Q: The target is [ribosomal protein bS18]-alanine N-acetyltransferase from an Oscillospiraceae bacterium: MIIRKMTADHIKYAAEIEKECFVHPWSEQSLQGEMTKENSVFLMAFEDEKPVGYVGLSVVLDEGYMGNLAVLCDYRRQGIGKALMDELLEECRKLDLAFATLEVRESNTPAVKLYKGLGFEEIGRRRDYYKEPLEDALLLTKYFKEI

The starting design is an 86-residue minibinder: MTPEEARRAFELRAEFLIRQYRRDNPGPRRQRYRLEYLLADGRLREAEVEVEADEDGDDLTYRYRLDEEDFTGGRPSILQIYPLPN

Folding the sequences together gives this model.
């Protein structure tokens, strides 16, 4: 497994992964728009040259906002999500970010367990954030700067 | 940071949240949202932002109704987002 920064050539692969993972996937144009934003971090995982997952993070000031973590269904539970997150967190440290934060369904136990194992903490929730089905989002945050 | 920098950072954060929200919760081409946010001094505030998608649905235009005084103490933290009735 190899993890690389995404380039324009990888956008179509991210769009295919989105279609498998999400009911309402982002288009290639939307993915390109997010990737070209200042200081964005987009990483793709490859297994035997096959794109199998990606993660994206947007930066505002010194704050990281993770939008997308997705791994193809047949490649889950093989540590790919953790490997993507480990590399993402290293990029956050290189950018000297104060924290990285994300929204996740509270019912998504595997994702919540992954993030907490990486040192993310629940700092809040957005009520009724998800509509189909209705559910709160947990707001999970990892701080990089020390007291 | 200046209030102008704080407002711009707030807008960038709000726009990211709105794009993420719309992927998770598809809505009409034209949609108003209420943002609830917390000032550094602990006051709870809210504002309306109107969003309009282009014909293809990929590009969004944002129109804010923001009180400039909300940004004099730094960038507010966004707590909640709600779609408003049309």
């Amino acid at each position: 497994m190899i993890i690389r920064k995404m380039t324009a050539d990888h956008i179509k692969y991210a769009a295919e992964i989105e279609k498998e993972c999400f009911v309402h996937p982002w288009s290639e144009q939307s993915l390109q728009g997010e990737m070209t934003k200042e200081n964005s971090v987009f990483l793709m995982a490859f297994e035997d040259e096959k794109p199998v997952g990606y993660v994206g993070l947007s930066v505002v000031l010194d704050e990281g906002y993770m939008g997308n973590l997705a791994v193809l269904c047949d490649y889950r539970r093989q540590g790919i999500g953790k490997a993507l997150m480990d590399e993402l967190l290293e990029e956050c440290r290189k950018l000297d970010l104060a924290f990285a934060t994300l929204e996740v369904r509270e019912s998504n136990t595997p994702a919540v367990k992954l993030y907490k194992g990486l040192g993310f903490e629940e700092i809040g929730r957005r009520r009724d954030y998800y509509k189909e089905p209705l559910e709160d989002a947990l707001l999970l945050t990892k701080y990089f700067k020390e007291i | 940071m200046t209030p102008e920098e704080a407002r711009r950072a707030f807008e960038l954060r709000a726009e990211f949240l709105i794009r993420q929200y719309r992927r998770d919760n598809p809505g009409p081409r034209r949609q108003r949202y209420r943002l609830e946010y917390l000032l550094a001094d602990g006051r709870l505030r809210e504002a309306e932002v109107e969003v309009e998608a282009d014909e293809d649905g990929d590009d969004l235009t944002y129109r804010y109704r923001l009180d400039e005084e909300d940004f004099t103490g730094g960038r507010p933290s966004i707590l909640q987002i709600y779609p408003l009735p049309n």

How does it sit?

A: Its first helix lies across the target's Val60, Tyr65, Trp26 and Tyr129, while its fourth strand forms backbone hydrogen bonds with the target's Arg126. These structures and all effects on binding are model predictions, presumably reasonable but not measured.

Q: What does the first trial, p.Tyr21Arg with p.Asp59Glu, do? The binder's Tyr21 packs on the target's Tyr129, and its Asp59 grazes the target's Gln29.

A: The calculation strongly disfavors the pair. Arg21 hydrogen-bonds to the backbone of Tyr129 but sits near the target's Lys131, while Glu59 still only grazes Gln29. Lost aromatic packing and charge repulsion are plausible costs, though neither mutation is isolated.

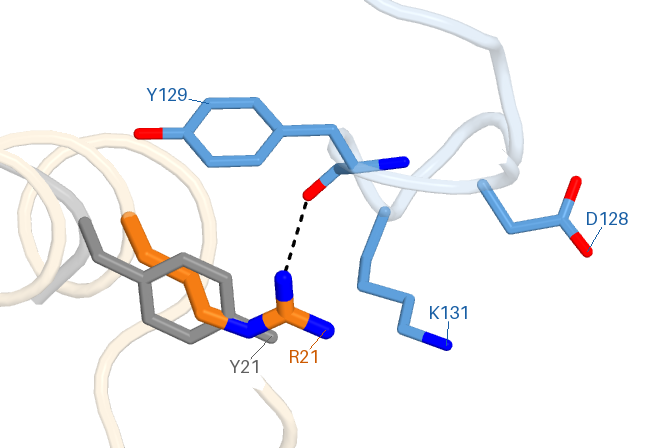
The p.Tyr21Arg site near Tyr129 and Lys131, with the old side chain gray, the new one orange and target residues blue. Here and below, any dashes link polar atoms that lie close in one sampled model; the text follows the consensus of the predictions, so the two can differ.

Q: The binder's Leu17 rests on the target's Arg126 and Tyr129. How does p.Leu17Trp fare?

A: It is much less likely to bind, by the model. Trp17 keeps only Arg126, and the binder's Ile78 and Gln80 lose hydrogen bonds to the target. The bulky ring may push the binder's strand away.

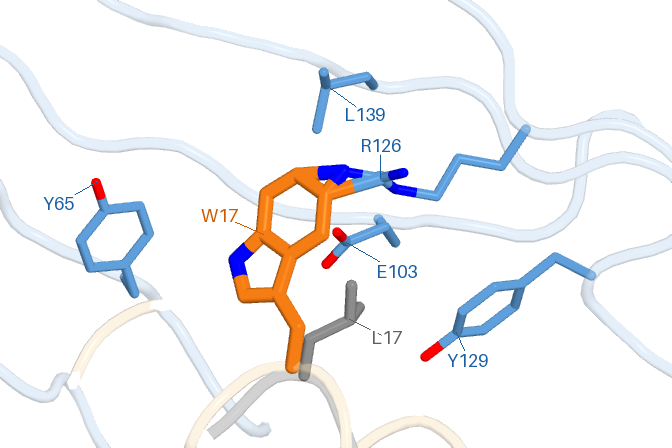
The p.Leu17Trp site with the target's Arg126 and Tyr129.

Q: What about p.Arg23Lys with p.Ile81Gln? The binder's Arg23 forms a salt bridge with the target's Glu18, packs on Trp26, and hydrogen-bonds to Gly67 and Asn68. Its Ile81 packs on the target's Tyr129.

A: This combination is disfavored by the calculation. Lys23 keeps the salt bridge and Trp26 contact but hydrogen-bonds to the target's His24 backbone instead, and Gln81 scarcely reaches Tyr129. The binder's Gln20 also leaves Gly67. Either mutation could be responsible.

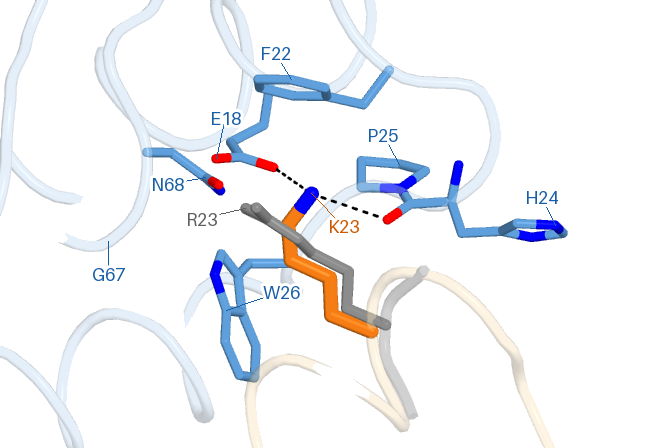
The p.Arg23Lys site with the target's Glu18, His24, Trp26 and Asn68.

Q: And p.Asp24Ala with p.Asp59Glu? The binder's Asp24 lies against the target's Tyr130, and its Asp59 brushes the target's Gln29.

A: By the model, this design is more likely to bind, and it becomes the reference, carrying both mutations forward. Ala24 still packs on Tyr130, while Glu59 has no stable target contact. Alanine suits a helix and avoids pressing a charge against a ring, which may help, but the credit cannot be divided.

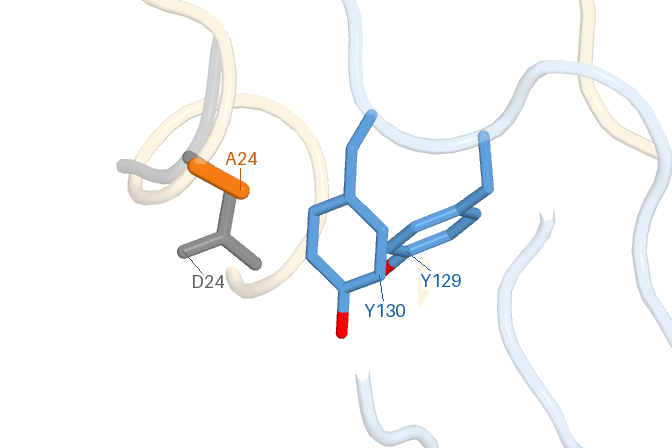
The p.Asp24Ala site with the target's Tyr129 and Tyr130.

Q: The binder's Arg19 forms a salt bridge with the target's Glu34, close to its Lys37. What does p.Arg19Lys do?

A: The model sees essentially no change, so the reference stays. Lys19 has the same salt bridge and the same positive neighbor, suggesting that either basic side chain serves.

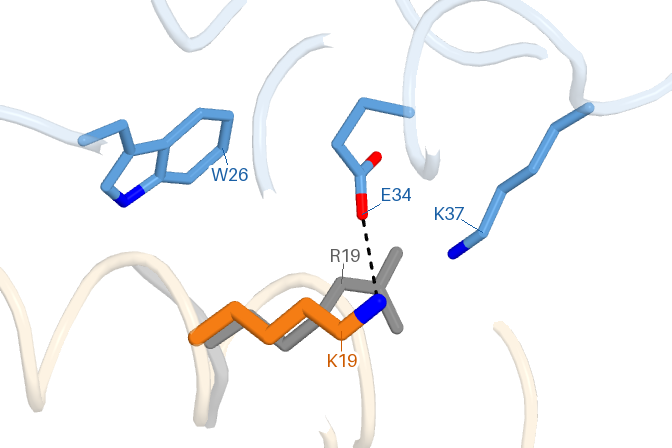
The p.Arg19Lys site with the target's Trp26, Glu34 and Lys37.

Q: How about p.Arg23Tyr with p.Pro26Asn? In the reference, the binder's Arg23 pairs with the target's Glu18, packs on Trp26 and Asn68, and hydrogen-bonds to Tyr54. Its Pro26 rests on the target's His24.

A: Binding is far less likely, by the model. Tyr23 packs on the target's Trp26 and Ser30 and hydrogen-bonds to Glu34, but gives up the salt bridge, while Asn26 hardly meets His24. Both losses could contribute.

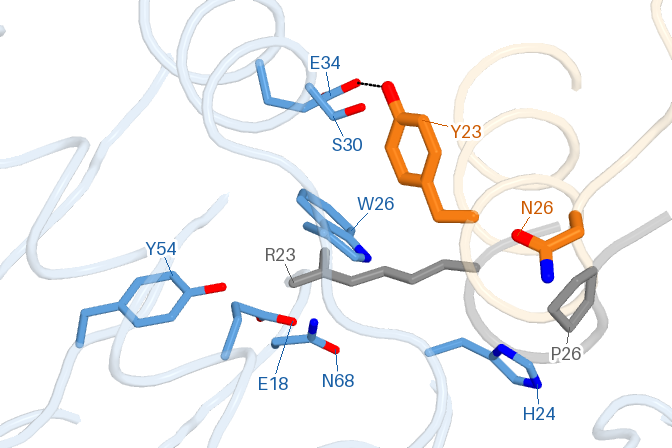
The p.Arg23Tyr and p.Pro26Asn sites with the target's Glu18, His24, Trp26 and Glu34.

Q: What happens with p.Leu17Ile and p.Gln80Gly? The binder's Leu17 contacts the target's Arg126 and Tyr129. Its Gln80 hydrogen-bonds to the backbone of the target's Arg125 and Arg127, and packs on Arg126 and Arg127.

A: The pair is heavily disfavored by the calculation. Both new residues are nearly out of contact. Isoleucine's earlier branching may fit poorly, and glycine has no side chain to make those hydrogen bonds, but their separate costs are unknown.

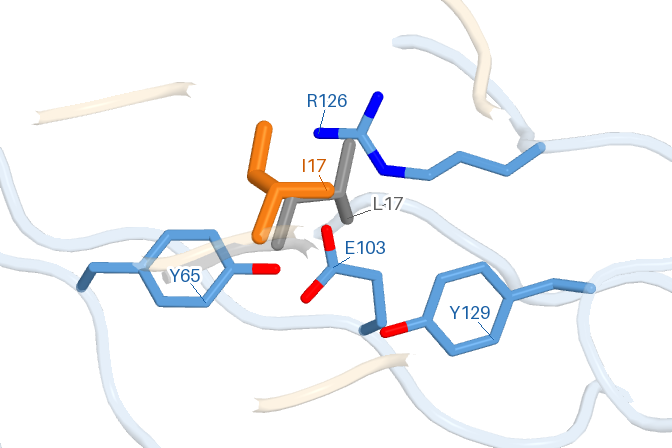
The p.Leu17Ile site with the target's Arg126 and Tyr129.

Q: What if p.Gln80Leu replaces that same glutamine, which hydrogen-bonds to the target's backbone?

A: The design is much less likely to bind, by the model, which finds no reliable placement for it. There are no new contacts to interpret, but leucine lacks the amide that probably anchors this position.

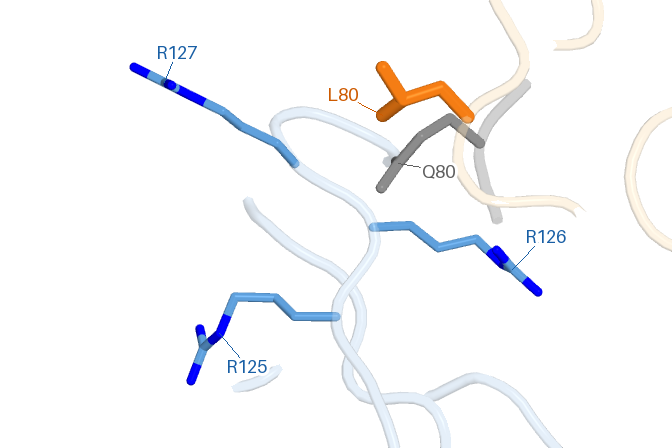
The p.Gln80Leu site with the target's Arg125, Arg126 and Arg127.

Q: The binder's Leu79 makes a backbone hydrogen bond to the target's Arg126, and its Ile81 touches the target's Tyr129. What of p.Leu79Glu with p.Ile81Leu?

A: The calculation rates this about level with the reference, which is retained. Glu79 keeps the backbone bond, and Leu81 has no lasting contact. Position 79 seems to work through its main chain, and the packing at 81 appears dispensable.

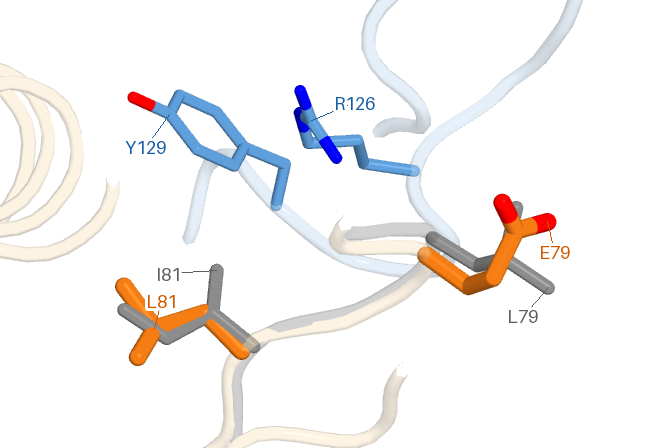
The p.Leu79Glu and p.Ile81Leu sites with the target's Arg126 and Tyr129.

Q: The binder's Asn25 hydrogen-bonds to the backbone of the target's Tyr129 and Lys131, and packs on Tyr130 and Lys131. How does p.Asn25Gln compare?

A: The calculation disfavors it. Gln25 bonds to the backbone of the target's Asp128 and Tyr129 instead, and leaves Tyr130. The binder's Ala24 gains contacts, but its Ile78 and Gln80 lose some with the target's Arg126. The extra methylene may shift the fit along this loop.

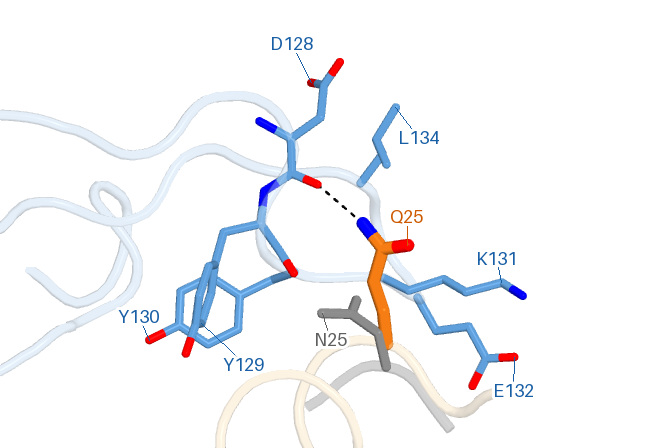
The p.Asn25Gln site with the target's Asp128, Tyr129, Tyr130 and Lys131.

Q: And p.Phe16Tyr, where the binder's ring packs on the target's Ser58 and Tyr65?

A: It is strongly disfavored by the calculation. Tyr16 keeps that packing and adds a hydrogen bond to the target's Gly67 backbone, while the binder's Gln80 and Tyr82 lose contacts with the target's Arg127. The local contacts do not explain the drop; perhaps accommodating the hydroxyl displaces the binder.

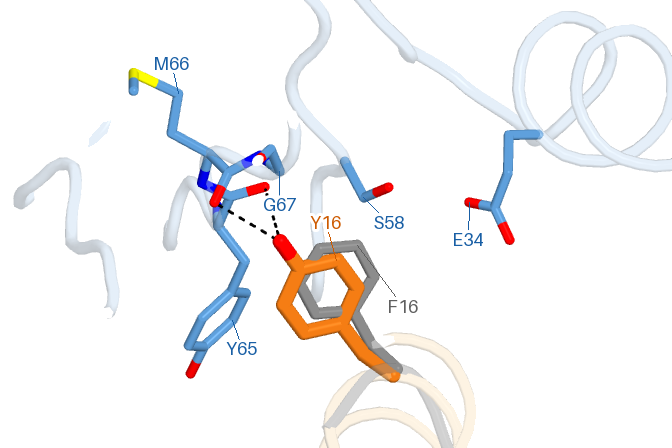
The p.Phe16Tyr site with the target's Ser58, Tyr65 and Gly67.

Q: What does p.Gln80Asp do, given that the binder's Gln80 lies along the target's Arg125 to Arg127?

A: The model makes it less likely to bind. Asp80 forms a salt bridge with Arg126, but the hydrogen bonds to the backbone vanish and the binder's Leu17 loses its packing. A charge pair apparently cannot replace glutamine's reach and hydrogen-bond donation.

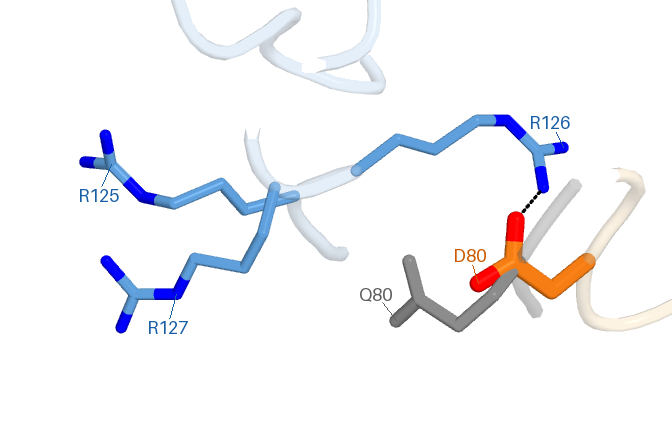
The p.Gln80Asp site with the target's Arg125, Arg126 and Arg127.

Q: How do p.Leu17His and p.Arg23Thr fare together? The binder's Leu17 sits on the target's Arg126 and Tyr129, and its Arg23 reaches the target's Glu18, Trp26, Tyr54 and Asn68.

A: They are sharply disfavored by the calculation, and no trustworthy complex emerges. Losing hydrophobic packing and a salt bridge together could explain this, though neither cause is isolated.

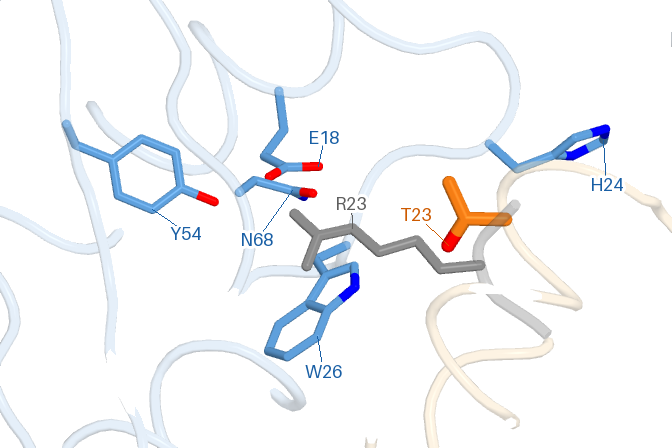
The p.Arg23Thr site with the target's Glu18, Trp26, Tyr54 and Asn68.

Q: And p.Phe16His with p.Leu17Gln? These binder neighbors pack on the target's Ser58 and Tyr65, and on its Arg126 and Tyr129, respectively.

A: This design is far less likely to bind, by the model. His16 retains only Tyr65, and Gln17 trades packing for a hydrogen bond to Arg126. The binder's Arg13 switches from the target's Glu103 to Glu63. Polar side chains probably suit this patch poorly.

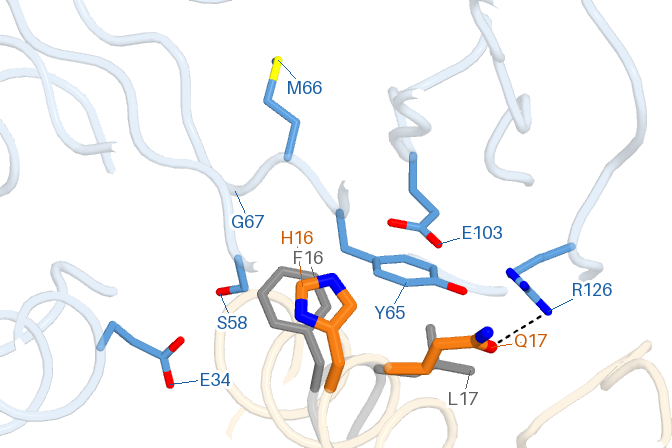
The p.Phe16His and p.Leu17Gln sites with the target's Ser58, Tyr65, Glu103 and Arg126.

Q: The binder's Tyr82 hydrogen-bonds to the target's Arg127. What follows from p.Tyr82His?

A: The calculation is roughly indifferent, and the reference stands. His82 makes no persistent contact, and the binder's Glu36 loses its salt bridge to Arg127, so both interactions seem expendable.

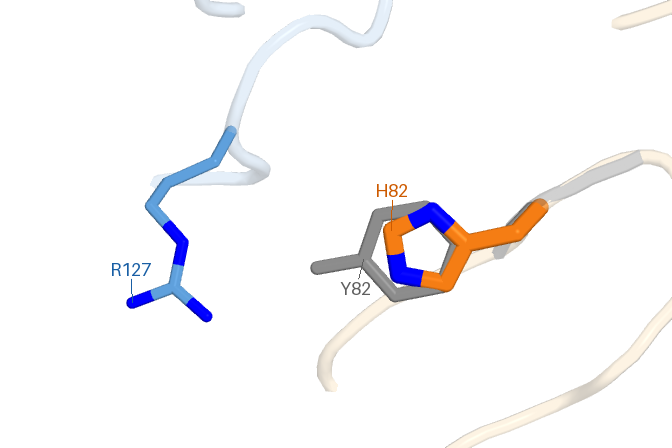
The p.Tyr82His site with the target's Arg127.

Q: What about p.Arg23Tyr alone, replacing the binder's partner for the target's Glu18?

A: The calculation disfavors it by a wide margin. Tyr23 packs on the target's Trp26 and Ser30, with neither the salt bridge nor the hydrogen bond to Tyr54. This mutation is thus costly even without p.Pro26Asn, probably because ring packing cannot replace arginine's charge and hydrogen bonding.

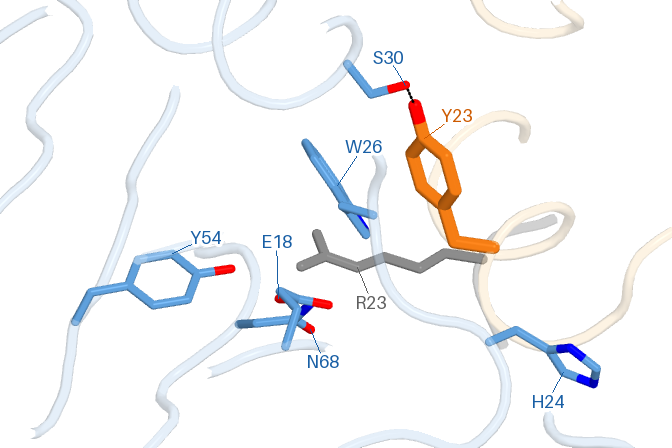
The p.Arg23Tyr site with the target's Glu18, Trp26, Ser30 and Tyr54.

Q: The binder's Gly27 sits in a loop, without stable target contact. What does p.Gly27Ala do?

A: It is favored by the calculation and becomes the reference. Ala27 makes no steady contact either, but the binder's Pro26 moves from the target's His24 to Glu132. Alanine may restrict the loop to a useful shape, though the contacts do not establish why it helps.

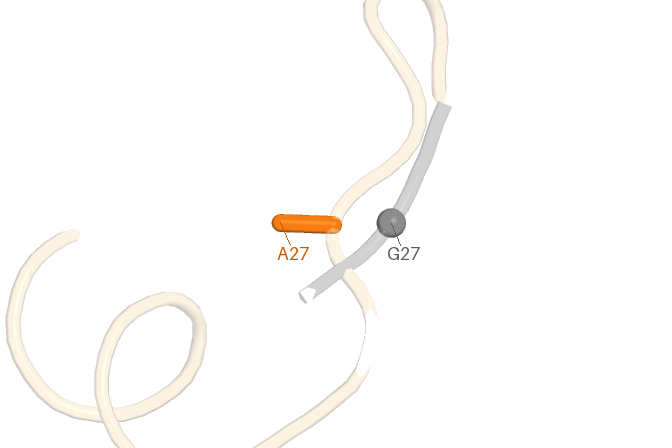
The p.Gly27Ala site, with no target residue close enough to be drawn.

Q: Which design is best overall?

A: The one carrying p.Asp24Ala, p.Gly27Ala and p.Asp59Glu. By the model, it is more likely to bind than the start, and its interface is confidently predicted. Its sequence is: MTPEEARRAFELRAEFLIRQYRRANPAPRRQRYRLEYLLADGRLREAEVEVEADEDGDELTYRYRLDEEDFTGGRPSILQIYPLPN

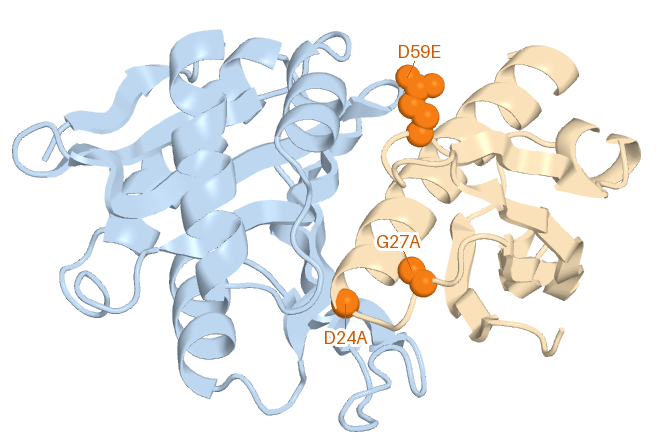
The final complex, with the target pale blue, the binder pale orange and side chains that differ from the start as orange spheres.

Q: What does this target want from a binder?

A: On the binder's helix, the predictions favor hydrophobic side chains of a close fit: Phe16 against the target's Ser58 and Tyr65, and Leu17 against its Arg126 and Tyr129. They favor the binder's Arg23 for the target's Glu18 and Trp26, and the binder's Asn25 and Gln80 as amides of the right length to reach the target's backbone. Keeping the binder's Tyr21 also looks prudent, although it is never changed alone.

Binder position 19 accepts either arginine or lysine, and positions 79, 81 and 82 tolerate some change. The predicted gains come at the margins, from Ala27 and from Ala24 together with Glu59. The predictions argue against extra bulk or polarity at 16 and 17, losing the charge at 23, lengthening 25, and trading the amide at 80 for a hydrophobic or acidic group. A new hydrogen bond or salt bridge is not enough when it comes at the expense of the surrounding fit.